# A minibinder against 2-phosphoglycerate kinase

The target was 2-phosphoglycerate kinase from Candidatus Daviesbacteria.

Target sequence: MVYLIGGSIRIGKSNLAHKILQKKQISVISTDVIIGLLKDYVKKDFNDPRPNFIQKAENFYPYLKEFIRINLVLGMKDFVYEGDIILPEQVTLLAKEYKIKSCFLGFSHINLALLKEHIGNHQWLDELLEDELNKLPERIMDTSKFIEDECKKYHLKYFDLSTDYNREHELAYKYLLGE

Starting binder: MSLKEKVKKFIAQVDALAKNAKKLENFDELKKEAVKSYEELMKETKDDPSLFQKVSQIASAAAFRLVIKILN

The two are predicted to dock like this:
Amino acid sequence: MVYLIGGSIRIGKSNLAHKILQKKQISVISTDVIIGLLKDYVKKDFNDPRPNFIQKAENFYPYLKEFIRINLVLGMKDFVYEGDIILPEQVTLLAKEYKIKSCFLGFSHINLALLKEHIGNHQWLDELLEDELNKLPERIMDTSKFIEDECKKYHLKYFDLSTDYNREHELAYKYLLGE
Amino acid sequence: MSLKEKVKKFIAQVDALAKNAKKLENFDELKKEAVKSYEELMKETKDDPSLFQKVSQIASAAAFRLVIKILN
């Protein structure tokens, strides 16, 4: 089974993926790790900060698709892919070729205090410049709104973590595993 | 053979697939050997979730180097 967990940056996707690992012993990879490998081995266009997340996801999609194929060929049959540059439309394209379980996570409402509370003591947040950190809640909400609308369009599952983070996170886990 | 040596073996097998991605002659046999090595690694680490995940990430990173060779 190919499991895909999408959503804005650092909103609890890795926590959900690690819960699946711990309870079902299904391997997990973050698209952040894969993008890091691309930056090491491919031309600078993947390192350009100017593209928005949609353009980044479109540029990444051929690599994501081939990675899923190669992992399946190598016997990695049950695997969780989590990342912030997976688009709902791309999930529908992949579902034409593979058996997929997917969901998307987001925040309709978040601020910096809630981000630190729900995402935990995150080292990545400490590396941001103050201006970047102050803009992050709006980026998360804007990205989350786009993804929610796309999930509705493509009939994909979306969980809004704003209302009750722990409950929605548990519902996402049960949905992906058919519990 | 130690777990570290088994991981190195799998990485070498995937790297050999990457070098031979355009050659059809040995690809299926190399693939079968890599699949067997991956299954052994996952079975050996099944009782340690942290080690299982670390080995899985190393294995998938090796698989992604093959993807890069195929697409470039």

All structures and outcomes described here came from computation, and none was measured in an experiment.

## The binder's helices

Trial 1 made two mutations in the binder: V to A at position 35, which rested against target L74, and A to S at position 59, which grazed target M76. Predicted binding was greatly reduced, and no reliable bound structure emerged. Either mutation may have weakened a hydrophobic contact.

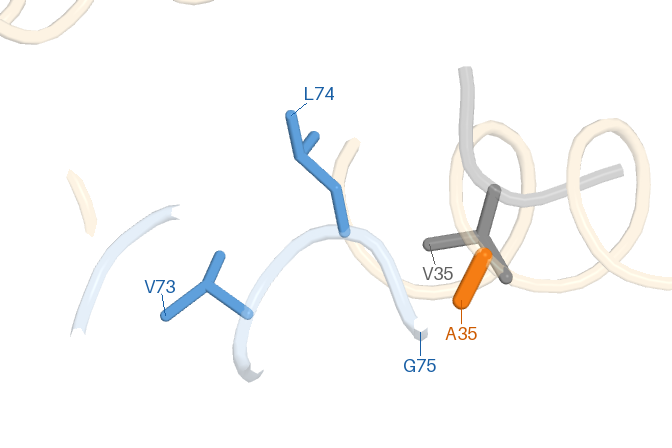
V to A at position 35 near target V73, L74 and G75, with the old side chain gray, the new one orange and target residues blue. Here and below, any dashes link polar atoms that lie close in one sampled model; only those that persist from model to model count as bonds in the text.

In trial 2, we had F to W at position 64 and L to R at position 71. F64 lay among target I34, L37, L38, Y63 and F67, while L71 met target Y63 and E66. The predicted effect was strongly negative, leaving the binder's placement uncertain. Tryptophan may have been too bulky, or arginine a poor substitute for a hydrophobic side chain.

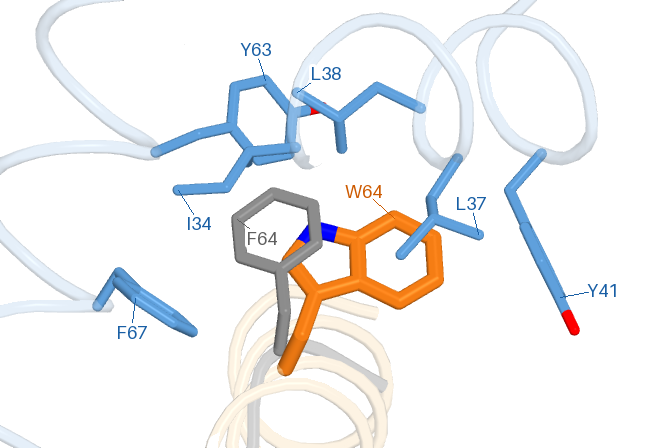
F to W at position 64, with target I34, L37, L38, Y41, Y63 and F67.

Trial 3 paired L to N at position 17, which brushed target L74, with F to R at position 52, which lay against target L21, Q25 and S27. It badly underperformed the baseline, our best design so far, in silico. With no dependable complex to inspect, the cause stayed open.

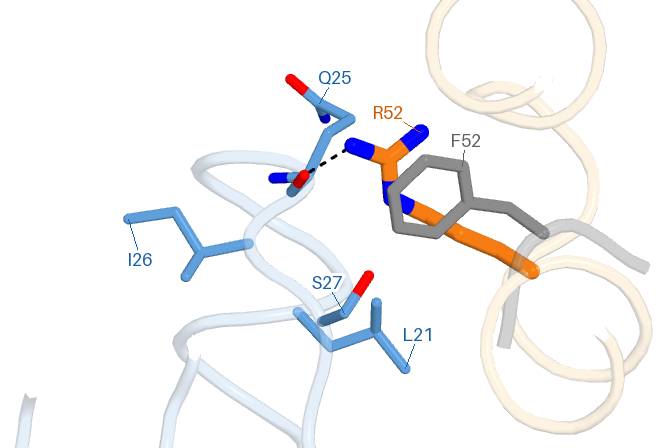
F to R at position 52, with target L21, Q25, I26 and S27.

Trial 4 repeated F to R at position 52, now with S to N at position 56, whose serine hydrogen-bonded to target S27. Predicted binding was improved, and both mutations entered the baseline. R52 only skimmed S27, but N56 kept the hydrogen bond and fitted against target S27 and F79. Binder Q53 also gained a bond to S27, so a richer polar network may have helped. Since arginine was tolerated here, trial 3's loss probably involved position 17.

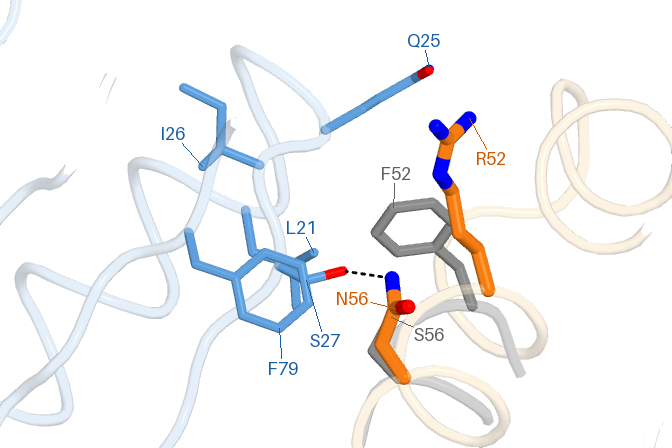
F to R at position 52 and S to N at position 56, with target L21, Q25, I26, S27 and F79.

## Along the third helix

Trial 5 tested S to A at position 60, where serine touched target I29 and F67. Predicted binding was essentially unchanged, so the baseline stayed. Alanine kept the same neighbors, suggesting that the hydroxyl contributed little.

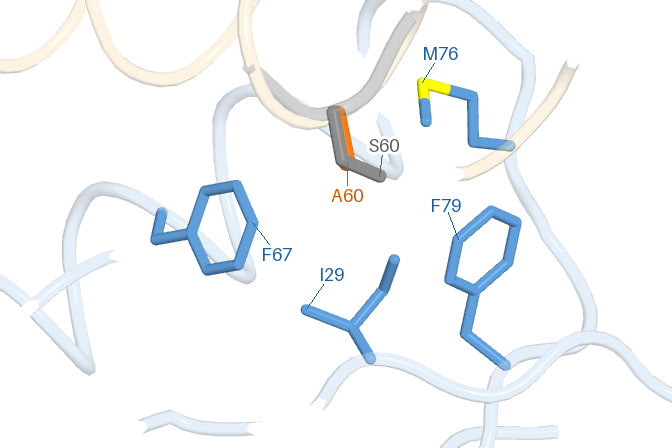
S to A at position 60, with target I29, F67, M76 and F79.

Trial 6 was L to M at position 66, which leaned on target I70. This was predicted to be very harmful. Methionine still reached I70, but binder Q53 lost its hydrogen bonds to target S27 and the V28 backbone, while binder A59 and A63 gained contacts. Perhaps the longer, unbranched side chain shifted the helix; the local contact alone did not explain the loss.

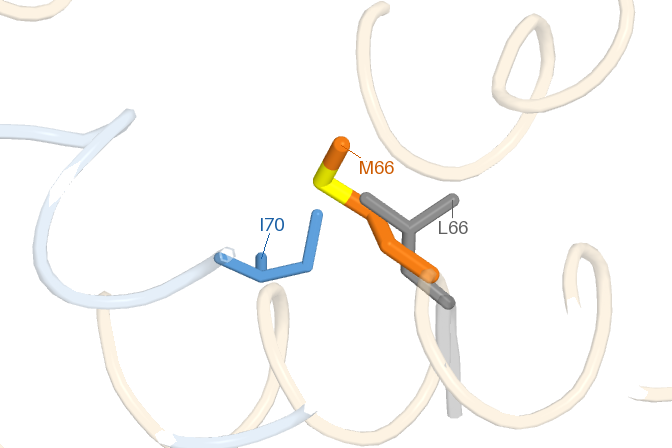
L to M at position 66, with target I70.

Trial 7 combined Q to Y at position 57, in faint contact with target V28, and S to A at position 60, beside target I29 and F67. The pair was predicted to be harmless, though no better than the baseline. Y57 reached target I29 and V33, so added contact did not guarantee a gain.

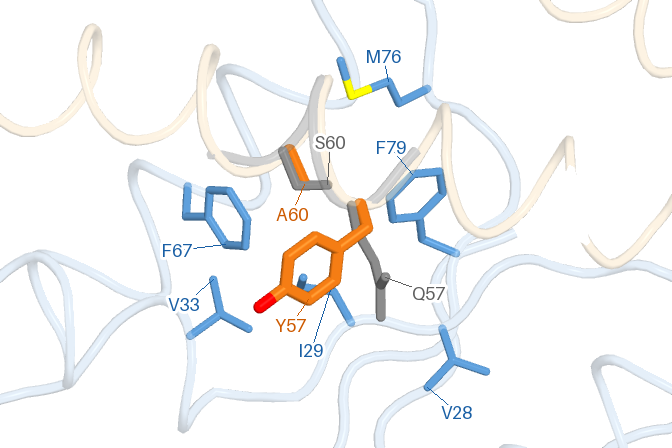
S to A at position 60 and Q to Y at position 57, with target V28, I29, V33, F67, M76 and F79.

In trial 8 came N to T at position 56, next to target S27 and F79, and F to L at position 64, in the hydrophobic patch around target L37 and F67. The design underperformed in silico. T56 retained asparagine's contacts, but L64 no longer reached target Y63, and binder Q53 lost its bond to S27. Either mutation could have loosened the fit.

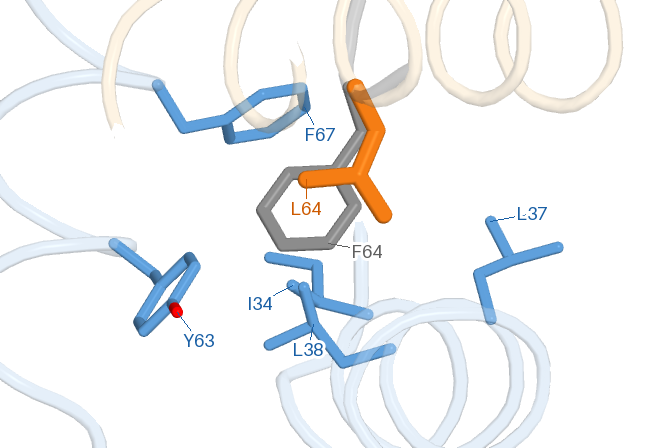
F to L at position 64, with target I34, L37, L38, Y63 and F67.

Trial 9 made Q to Y at position 53 and L to S at position 71. Q53 touched target L21 and hydrogen-bonded to S27 and the V28 backbone; L71 lay against target Y63 and E66. Predicted binding was sharply reduced. Y53 still met L21 and V28 but made neither bond, and S71 hardly reached E66. The helix had probably lost anchoring at both ends.

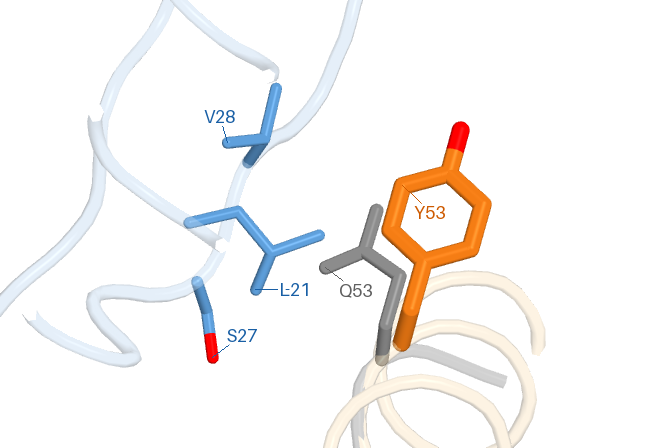
Q to Y at position 53, with target L21, S27 and V28.

## Around target L74 and F67

Trial 10 brought V to T at position 35, against target L74, and Q to E at position 57, at the edge of target V28. The predicted effect was neutral, and neither was kept. T35 held on to L74 and hydrogen-bonded to the target's V73 backbone, while E57 had no lasting contact. Threonine's valine-like branching may have preserved a fit that alanine could not.

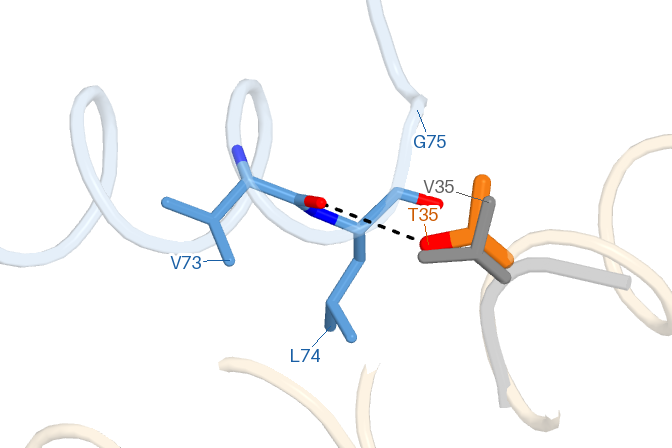
V to T at position 35, with target V73, L74 and G75.

Trial 11 joined L to K at position 17, just touching target L74, with L to A at position 71, beside target Y63 and E66. The predicted effect was severely negative, and the binder could not be placed reliably. Every replacement of either leucine had accompanied a large loss, though always with a second mutation. L71 probably supplied hydrophobic contact, while L17 may have supported the binder's own fold.

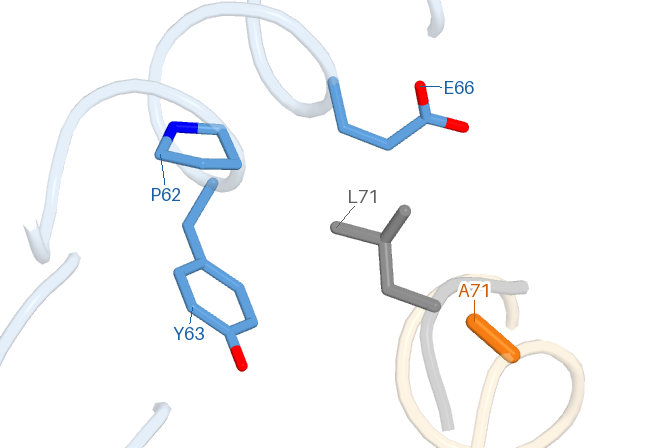
L to A at position 71, with target P62, Y63 and E66.

Trial 12 tried S to V at position 60, by target I29 and F67, with F to L at position 64, in the neighboring hydrophobic patch. It matched the baseline in silico and was set aside. V60 additionally reached target F79, whereas L64 gave up target L38 and Y63. A gain and a loss may have canceled, or both mutations may have mattered little.

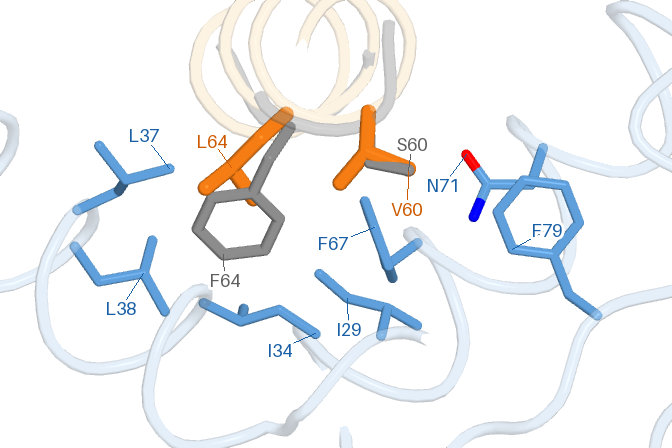
F to L at position 64 and S to V at position 60, with target I29, I34, L37, L38, F67, N71 and F79.

Trial 13 was a single mutation, K to R at position 31, where lysine rested on target V73. It was predicted to be helpful and joined the baseline. Arginine also rested on V73, and binder V14 gained contact with target L74, but some hydrogen bonds elsewhere disappeared. The contacts offered no clear explanation.

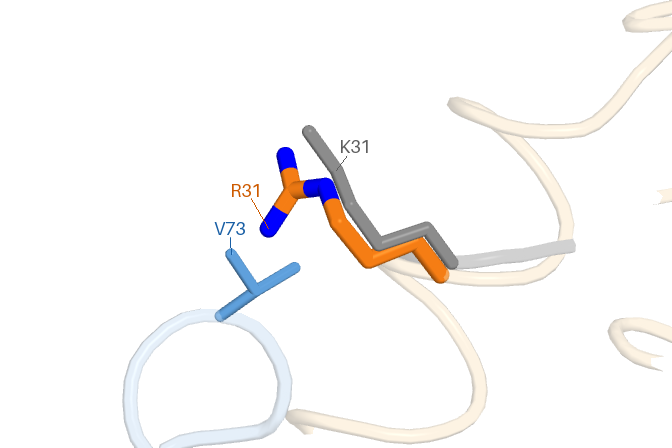
K to R at position 31, with target V73.

## Near target Q25 and I29

Trial 14 changed P to G at position 49, where proline sat against target Q25. Predicted binding was about the same, and proline stayed. G49 made a backbone hydrogen bond to Q25, perhaps compensating for the missing ring.

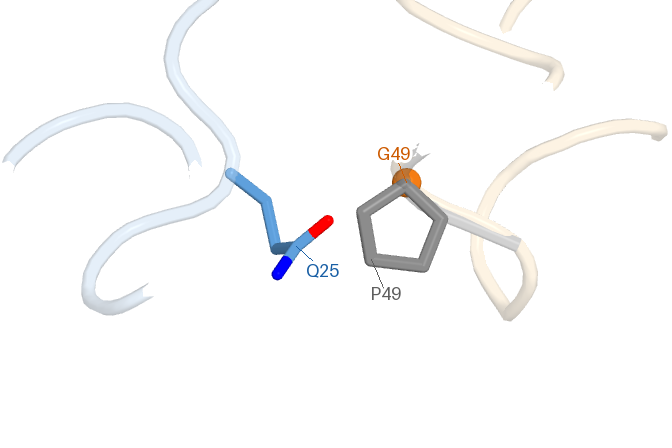
P to G at position 49, with target Q25.

Trial 15 took R to F at position 52, then lightly touching target Q25 and S27, together with S to A at position 60, against target I29 and F67. These were predicted to be harmless but brought no advance. F52 spread over target L21, Q25, I26 and S27, and A60 kept serine's contacts. Because alanine had been neutral alone, this pointed to N56 as the likelier source of trial 4's gain.

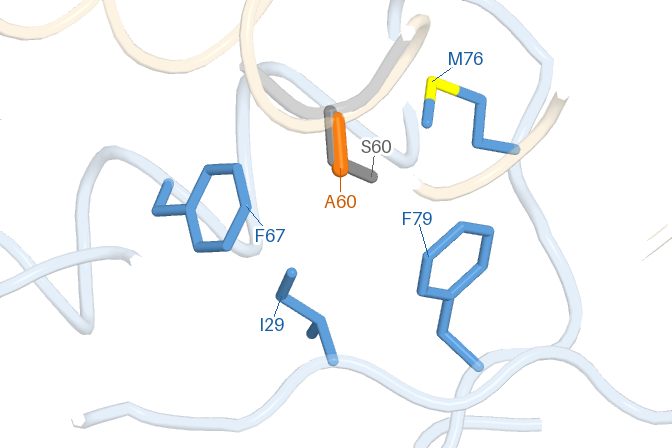
S to A at position 60, with target I29, F67, M76 and F79.

Trial 16 combined D to G at position 47, a loop residue with no stable target contact, and S to V at position 60, next to target I29 and F67. The design outperformed the baseline in silico and replaced it. G47 formed a backbone hydrogen bond to target Q25, V60 extended to target F79, and binder P49 gained target L21 and Q22. A more flexible loop and a better-filled hydrophobic site could both have contributed.

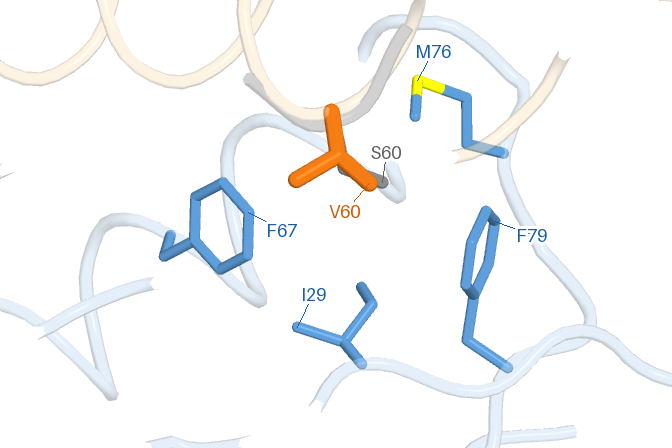
S to V at position 60, with target I29, F67, M76 and F79.

Trial 17 made G to E at position 47, whose backbone bonded to target Q25. The predicted effect was negative, so glycine was retained. E47 had no persistent target contact, and binder P49 withdrew from target L21 and Q22. Glycine probably allowed a loop shape that neither acidic residue favored.

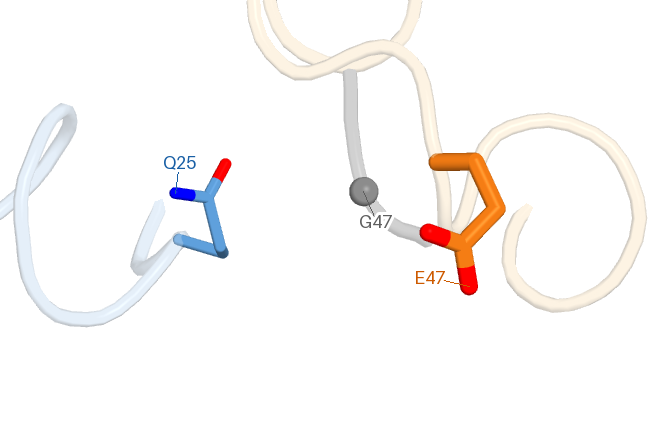
G to E at position 47, with target Q25.

## The whole interface

The best design came from trial 16 and far outperformed the start in silico, with a confidently predicted interface. It carried K to R at position 31, D to G at 47, F to R at 52, S to N at 56 and S to V at 60.

Final binder: MSLKEKVKKFIAQVDALAKNAKKLENFDELRKEAVKSYEELMKETKGDPSLRQKVNQIAVAAAFRLVIKILN

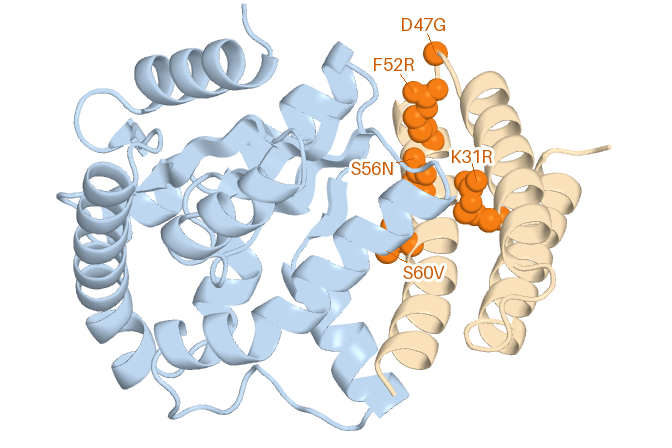
The final complex, with the target pale blue, the binder pale orange and side chains that differ from the start as orange spheres.

The predictions favored a hydrophobic face on the binder's third helix: V60 against target I29, F67 and F79, F64 in the patch around target L37, L66 on target I70, and L71 beside target Y63 and E66. Next to it, they favored polar partners, with Q53 and N56 bonding to target S27 and a flexible G47 reaching target Q25. On the second helix, they preferred arginine at 31 by target V73 and accepted valine or threonine at 35 by target L74. Binder positions 49, 52 and 57 tolerated the alternatives tried in at least one design each.

The clearest things to avoid were methionine at 66 and glutamate at 47. With less certainty, because these mutations came in pairs, the predictions also argued against replacing L17, Q53 or L71, putting tryptophan at 64, or combining alanine at 35 with serine at 59.